# Editing an antibody against a DUF2288 protein

The target was a DUF2288 domain-containing protein from an unclassified Cyanobacterium, and the sequence used may be just one domain of it. The site spanned a strand, the helical stretches on either side of it, and a neighbouring strand from later in the chain. Every structure and binding effect described here was inferred by computation, not observed in an experiment.

Target sequence: MSDLKTQLQEQIAEIDWKDLIPHAQRDVIIVVHDNLDLIEVANAIALNDTKTIENLISEQLIQKPNTEQLSQWNSQPTTQFQTVIVQPFVLIKNCQ

The binder was an antibody Fv, with its heavy chain (HC) and light chain (LC) each numbered sequentially. Residues without a chain label belong to the target.

Starting design: VH: QVQLVQSGAEVKKPGSSVKVSCKASGGAFTRATFSWVRQAPGQGLEWMGGILPFSGTINYAQKFQGRVTITADESTSTAYMELSSLRSEDTAVYYCARTRIRSSRNRFLAIWGQGTMVTVSS VL: DIQMTQSPSTLSASVGDRVTITCRASQSISYYLAWYQQKPGKAPKLLIYKADNLQSGVPSRFSGSGSGTEFTLTISSLQPDDFATYYCQQGYDYILTFGGGTKVEIK

A model of the two together, with the target as the first chain:
């Protein structure tokens, strides 16, 4: 495991939506598809792997929160997410 | 591993305030909650409140609402607890503690500081 | 705040005894209960989280059970090192509360 992936793994935190709202308002939230490994996505972004990032975006495997998601999460602000920070972005994935 | 080191013992007069620090090392500071728990001599544990540095969200136990102020400084990885209008019954050991996992939720307190004795006497 | 009632307040037992400590919550807290051990002059030590999960490094003679409003801590065979005060704590709410404690005295 790379030293960067180890650092990212140590960052993982379970955060309630209510504590993420300020970051959503700053438009820095990236939603990671449930089937993806949060650390692998974070690592690709941290290394500026633009080809991987472009593929993920085109397949809608990473995206900004959509209107339906925001409405749902705002109505249940205690919904928890796995999170990792790759400045300036906050990557989130649903807790299973 | 994460370690919590607290500021030293203090002797205070009634009516004054005390501010106790809790410096975290060995892990990420911002996305874990930090709690303050006190214990008067021969008594049980009382949770006072907690903070999530990531969002600044604070929760206080009802008993301490209005007298306790909990803050965090990300640049120094330090949490603070200030208790005002001190009385003799505030004489206690004050602990800081961090959640078992990095989380918005206080849940379970796995990592504890060594404690800070605060004595309030005239 | 959720009230936690712990019993007994003091317990005397011999080495080798099975010890059971109970904790009752004023409302359902699901499985969000922790048990702590505290020895004089030391910070509390987390023993059990999520009602029945042993914290790393805790001897297997310690076990927890229960859900909802009623919980137990069991020490299957009391050892001299187990002389301590034990606290339950609910972690269901954002505001945490502790039980009043049970002092276990070894005879």
């Amino acid at each position: 495991m790379s030293d960067l992936k180890t650092q990212l793994q140590e960052q993982i935190a379970e955060i309630d939506w209510k504590d993420l709202i300020p970051h959503a308002q700053r438009d820095v939230i990236i939603v990671v598809h449930d089937n993806l490994d949060l650390i692998e996505v974070a690592n690709a972004i941290a290394l500026n792997d633009t080809k991987t990032i472009e593929n993920l975006i085109s397949e809608q495997l990473i995206q900004k929160p959509n209107t339906e998601q925001l409405s749902q999460w705002n109505s249940q602000p205690t919904t928890q997410f796995q999170t990792v920070i790759v400045q300036p972005f906050v990557l989130i994935k649903n807790c299973q | 591993q994460v370690q919590l080191v607290q500021s030293g013992a203090e002797v205070k007069k009634p009516g004054s305030s005390v501010k106790v620090s809790c410096k975290a090392s060995g892990g990420a500071f911002t996305r874990a909650t930090f709690s303050w728990v006190r214990q008067a001599p021969g008594q049980g544990l009382e949770w006072m409140g907690g903070i999530l540095p990531f969002s600044g969200t604070i929760n206080y136990a009802q008993k301490f609402q209005g007298r306790v102020t909990i803050t965090a400084d990300e640049s120094t990885s330090t949490a603070y607890m200030e208790l005002s209008s001190l009385r003799s019954e505030d004489t206690a050991v004050y602990y800081c503690a961090r959640t078992r996992i990095r989380s918005s939720r206080n849940r379970f307190l796995a990592i504890w500081g060594q404690g800070t004795m605060v004595t309030v006497s005239s | 705040d959720i009230q936690m009632t712990q019993s007994p307040s003091t317990l005397s037992a011999s080495v080798g005894d099975r010890v059971t400590i109970t904790c009752r919550a004023s409302q359902s807290i699901s499985y969000y209960l922790a048990w702590y051990q505290q020895k004089p002059g030391k910070a509390p030590k987390l023993l059990i989280y999520k009602a029945d999960n042993l914290q790393s490094g805790v001897p297997s003679r310690f076990s927890g059970s229960g859900s909802g409003t009623e919980f137990t801590l069991t020490i299957s065979s009391l050892q001299p090192d187990d002389f301590a005060t034990y606290y339950c704590q609910q972690g269901y709410d954002y505001i945490l509360t502790f039980g009043g404690g049970t002092k276990v005295e070894i005879k």

Each design was made from, and compared with, the template: the best design up to that point.

## CDR-H1, CDR-H3 and the light chain

The first edit was HC A32Y, at a CDR-H1 alanine that had no steady contact with the target. The modelled interaction got much stronger, and this design became the template. HC Tyr32 made no steady contact either, but HC Arg102 gained a hydrogen bond to the backbone of Ile12. Meanwhile, HC Arg31 lost its contacts with the side chain of Gln11 and with Ile15, and LC Tyr94 left Thr78. The ring may have helped position the nearby loops, though the contacts alone did not explain so large a gain.

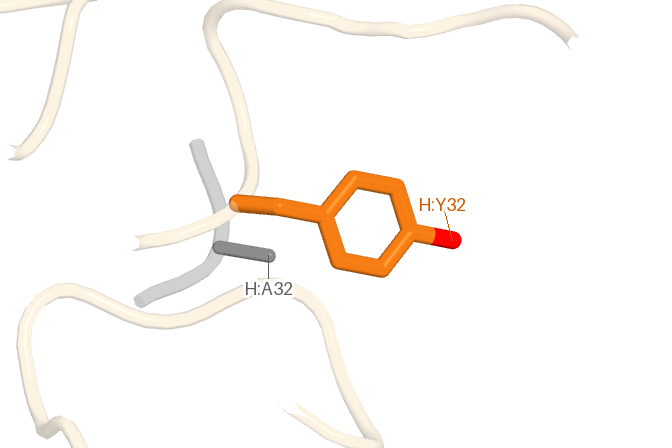
HC A32Y, with the old side chain in gray and the new one in orange; target residues, blue in these close-ups, are too distant to appear here. These views use one predicted model apiece and draw its polar contacts as dashes; the description keeps to bonds found in a majority of the models.

In CDR-H3, HC Arg105 lay against Asp16 and formed a salt bridge with it. Replacing it through HC R105N was predicted to be harmless, and the template stayed as it was. The asparagine only grazed Asp16 and Gln80, while the backbone of HC Phe54 picked up a hydrogen bond to His23. The salt bridge appeared dispensable, perhaps because water competes well for exposed charges.

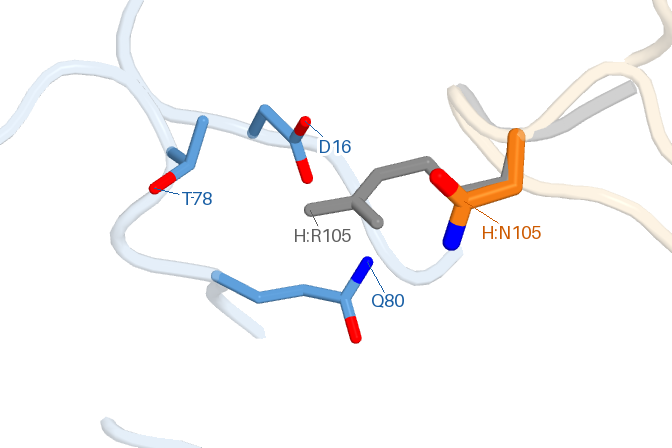
HC R105N beside Asp16, Thr78 and Gln80.

HC S103K replaced a serine that hydrogen-bonded to the backbone of Glu14. The modelled interaction got weaker. The lysine did rest against Glu14 and form a salt bridge, but the backbone bond was gone, and HC Arg105 traded its packing on Asp16 for Thr78. A short hydroxyl that reached the strand's backbone seemed worth more than a flexible charge pair.

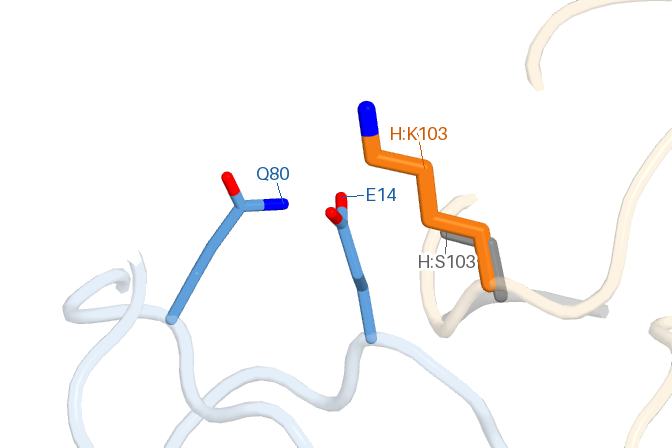
HC S103K with Glu14 and Gln80.

LC N53T changed a CDR-L2 asparagine with no lasting target contact. Predicted binding was essentially unchanged, and the edit was not kept. The threonine also stayed clear of the target, which probably explained the indifference; the only addition was HC Arg31 touching Gln11.

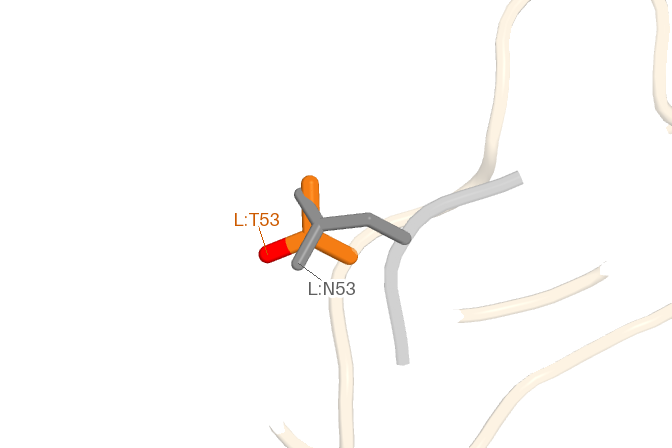
LC N53T, with no target residue near enough to draw.

## CDR-H2 and the loops along the target's strand

HC T57S removed a methyl group from a CDR-H2 threonine that hydrogen-bonded to Asp19. This was predicted to be harmless, and the template kept its threonine. The serine preserved the bond to Asp19 and added one to Lys18, suggesting that the hydroxyl did the useful work.

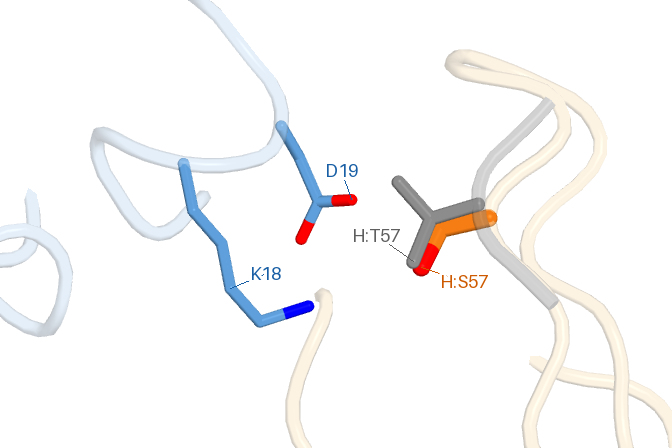
HC T57S next to Lys18 and Asp19.

HC Phe54 nestled among Ile15, Leu20, His23, Ile85 and Val90, and HC F54Y added a hydroxyl to its ring. The prediction was that this was very harmful. The tyrosine hydrogen-bonded to His23 and still touched it and Ile15, but lost Leu20, Ile85 and Val90. HC Arg102 also lost contacts with Glu10 and Ile12. The largely hydrophobic pocket probably had neither room nor a suitable partner for a hydroxyl at its base.

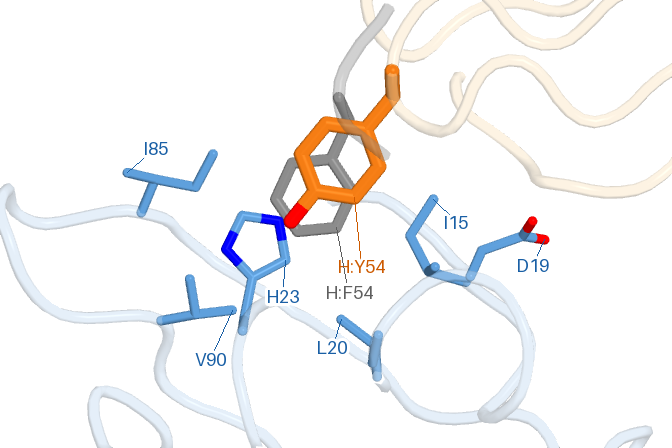
HC F54Y among Ile15, Leu20, His23, Ile85 and Val90.

HC S104T added a methyl group in CDR-H3. The serine had paired backbone to backbone with Glu14, touched Ile15 and Asp16, and hydrogen-bonded to Asp19 and the backbone of Asp16. The modelled interaction got weaker. Threonine kept most of these contacts and added bonds to Glu14, Asp16 and Gln80, but gave up Asp19, while HC Arg105 stopped packing against Asp16. The branch may have turned the hydroxyl away from a better arrangement, which extra bonds did not make up for.

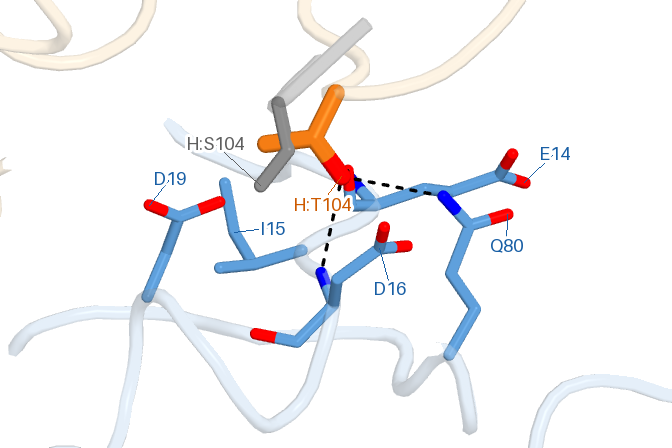
HC S104T with Glu14, Ile15, Asp16, Asp19 and Gln80.

Back in CDR-H1, HC A28Q lengthened an alanine that just brushed Glu10 and Gln11. The edit was predicted to make little difference and was left behind. Glutamine made fuller contact with both residues, but covering a little more polar surface apparently earned nothing.

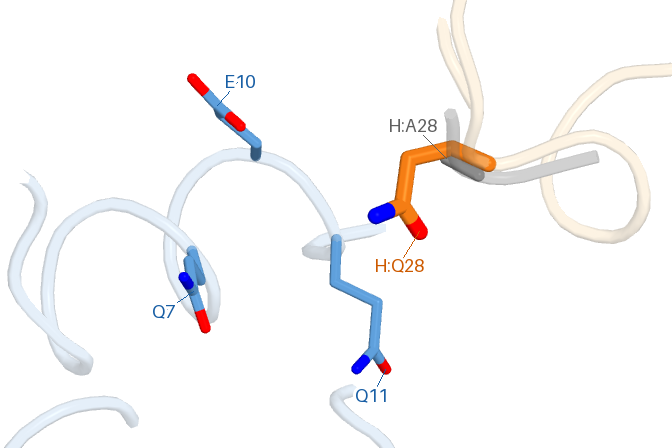
HC A28Q near Gln7, Glu10 and Gln11.

HC Ser55 sat against Asp19 and hydrogen-bonded to it. With HC S55R, the modelled interaction got far weaker. No reliable bound structure emerged, so there were no new contacts to read. Arginine would complement the aspartate's charge, but it may have been too large for the space.

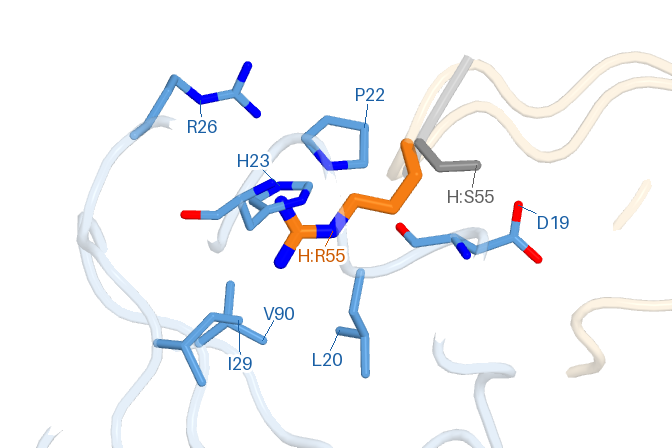
HC S55R overlaid on the template's pose, with Asp19, Leu20, Pro22 and His23 among the target residues shown.

## CDR-L3 and CDR-H2

LC Y94V replaced a CDR-L3 tyrosine that hydrogen-bonded to Asp16 and leaned on Lys18. It was predicted to be helpful, and this design became the template, now carrying HC A32Y/LC Y94V. The valine had no steady target contact, but HC Ser104 settled against Asp19 and the backbone of HC Phe54 bonded to His23. Removing the ring may have let the heavy chain seat better. The His23 bond was unlikely to be the whole reason, since it had also appeared with HC R105N, HC S103K and HC S104T, none of which helped.

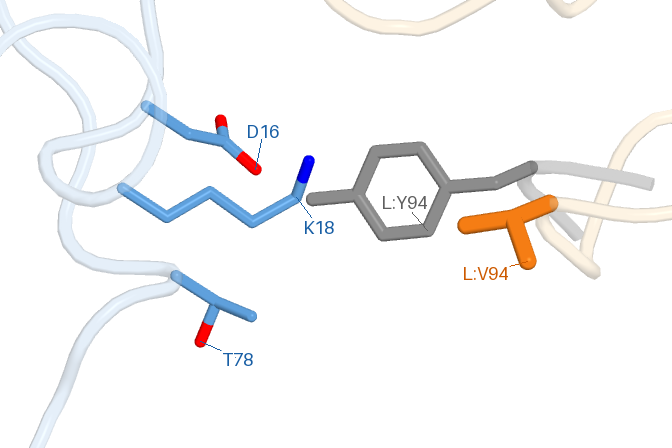
LC Y94V with Asp16, Lys18 and Thr78.

HC L52I swapped a CDR-H2 leucine that rested on Asp19 for its isomer. Predicted binding fell sharply, and the complex could not be modelled with confidence. Isoleucine branches closer to the backbone, so it may have distorted the loop or missed the spot that leucine filled.

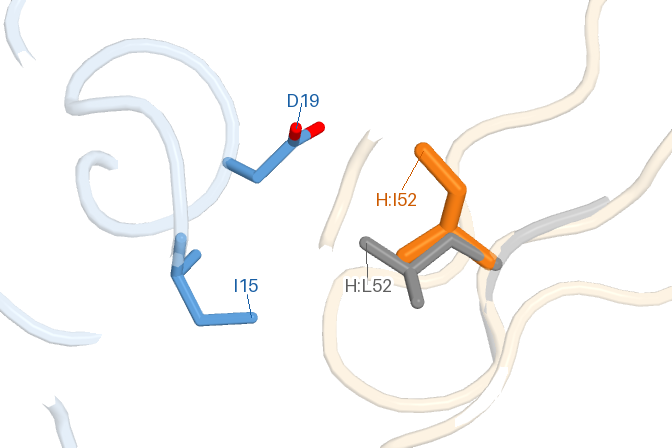
HC L52I beside Ile15 and Asp19.

HC S55N put an amide in place of the serine hydroxyl that bonded to Asp19. This edit was predicted to be very harmful and gave no dependable pose. Asparagine can donate hydrogen bonds and is much shorter than arginine, so the result suggested that even modest growth here was too much.

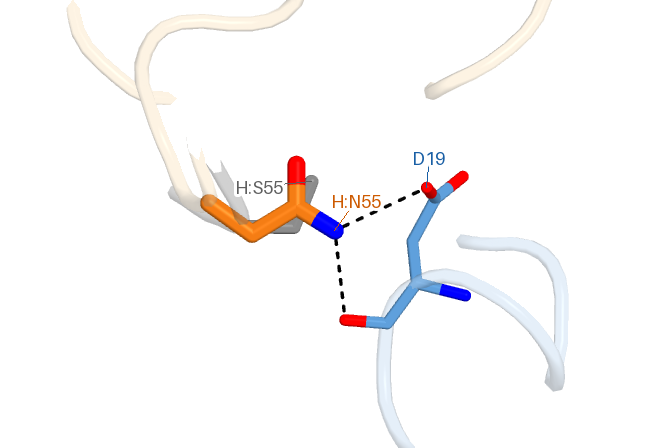
HC S55N next to Asp19.

HC L52V shortened the leucine lying against Asp19. The modelled interaction got much weaker. Valine scarcely reached Asp19, HC Phe54 lost Val90, and HC Arg102 no longer packed against Gln11 and Ile12. Valine and isoleucine both branch at the beta carbon, which pointed to leucine's shape mattering beyond its hydrophobicity.

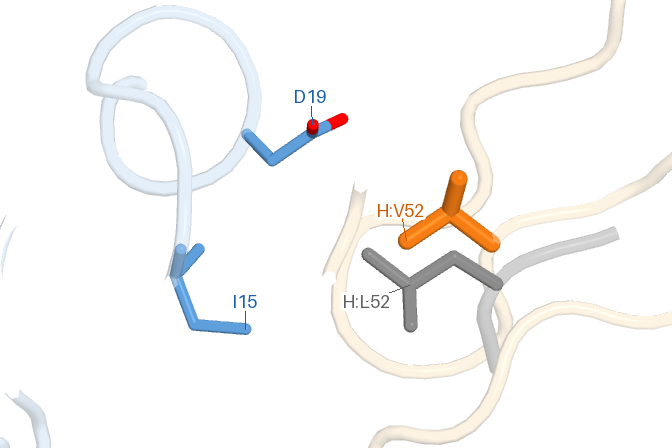
HC L52V with Ile15 and Asp19.

## The contacts from Ile15 to His23

HC F54L exchanged the ring that touched Ile15, Leu20, His23, Ile85 and Val90 for an aliphatic side chain. The predicted harm was large, and no trustworthy binding pose was found. Leucine probably could not fill the pocket as the flat ring had. Together with the tyrosine result, this implied a close match to phenylalanine in both shape and polarity.

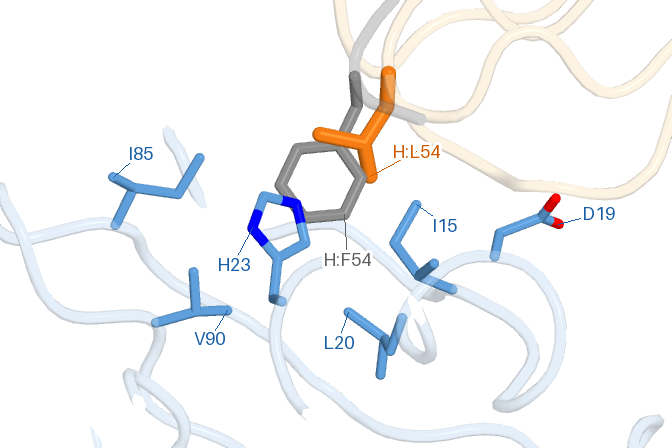
HC F54L among Ile15, Leu20, His23, Ile85 and Val90.

In this template, HC Arg105 formed its salt bridge with Asp16, lay against Asp16 and Gln80, and bonded to the backbone of Thr78. HC R105Y made the modelled interaction far weaker. Tyrosine offered only a hydrogen bond to Asp16, and HC Arg102 lost its backbone pairing with Glu14 and its packing on Glu10 and Ile12. Because asparagine had been tolerated, albeit in the previous template, the lost charge seemed a less likely cause than a rigid ring displacing CDR-H3.

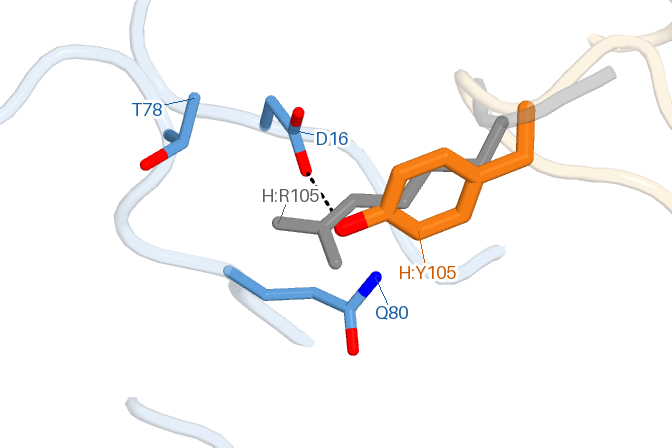
HC R105Y near Asp16, Thr78 and Gln80.

HC S55H brought an imidazole ring to the position where serine touched and bonded to Asp19. It was predicted to be very harmful, with the binder's placement left uncertain. Arginine, asparagine and histidine differ in chemistry but are all larger than serine, making lack of room the simplest inference.

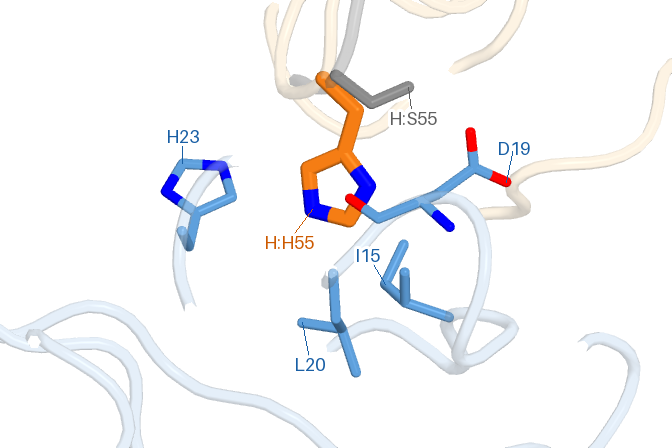
HC S55H overlaid on the template's pose, with Ile15, Asp19, Leu20 and His23.

HC T57E introduced a carboxylate where threonine had hydrogen-bonded to Asp19. The modelled interaction weakened greatly. Glutamate formed a salt bridge with Lys18 but also sat close to the like charge of Asp19. HC Arg102 lost contacts with Glu10 and Ile12, although HC Arg31 and HC Ser104 gained others. Since serine had been harmless, trading a hydroxyl for a repelling charge was the likely cause.

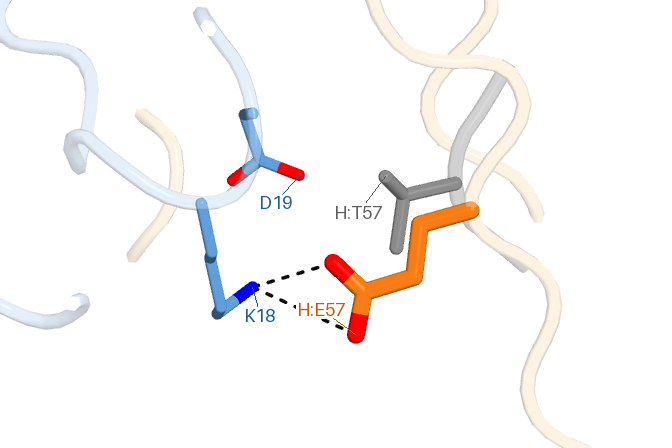
HC T57E with Lys18 and Asp19.

## What the target wants

The best design was HC A32Y/LC Y94V, predicted to bind far more strongly than the starting antibody and modelled with a confident interface. Neither new side chain made steady contact with the target.

Final design: VH: QVQLVQSGAEVKKPGSSVKVSCKASGGAFTRYTFSWVRQAPGQGLEWMGGILPFSGTINYAQKFQGRVTITADESTSTAYMELSSLRSEDTAVYYCARTRIRSSRNRFLAIWGQGTMVTVSS VL: DIQMTQSPSTLSASVGDRVTITCRASQSISYYLAWYQQKPGKAPKLLIYKADNLQSGVPSRFSGSGSGTEFTLTISSLQPDDFATYYCQQGYDVILTFGGGTKVEIK

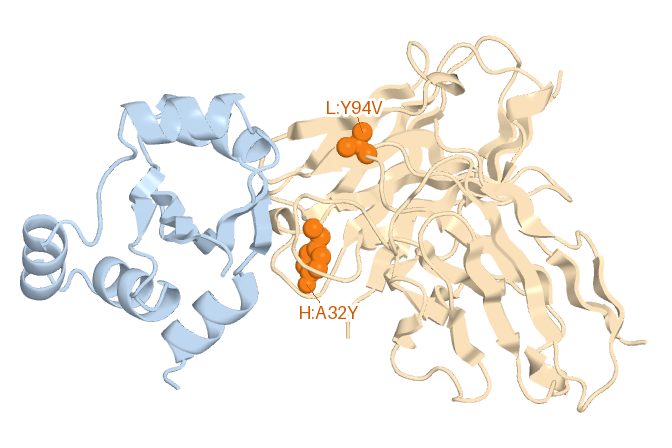
The final complex, with the target in pale blue, the binder in pale orange, and the side chains changed by HC A32Y/LC Y94V as orange spheres.

The predictions favored a closely fitted CDR-H2: phenylalanine at HC 54 for the pocket of Ile15, Leu20, His23, Ile85 and Val90, with leucine at HC 52, serine at HC 55, and threonine or serine at HC 57 around Asp19. In CDR-H3, they favored serines at HC 103 and 104 along the backbone from Glu14 to Asp16, and accepted arginine or asparagine at HC 105. HC Arg102 spanned Glu10 to Glu14, and HC Arg31 reached Gln11, Ala13, Thr83 and Ile85, though neither was edited to test its role. Outside these contacts, tyrosine at HC 32 and valine at LC 94 were preferred.

The predictions disfavored tyrosine or leucine in the pocket, beta branching at HC 52 or 104, larger residues at HC 55, lysine at HC 103, tyrosine at HC 105, and a negative charge beside Asp19. Preserving the snug fit counted for more than adding a salt bridge or hydrogen bond.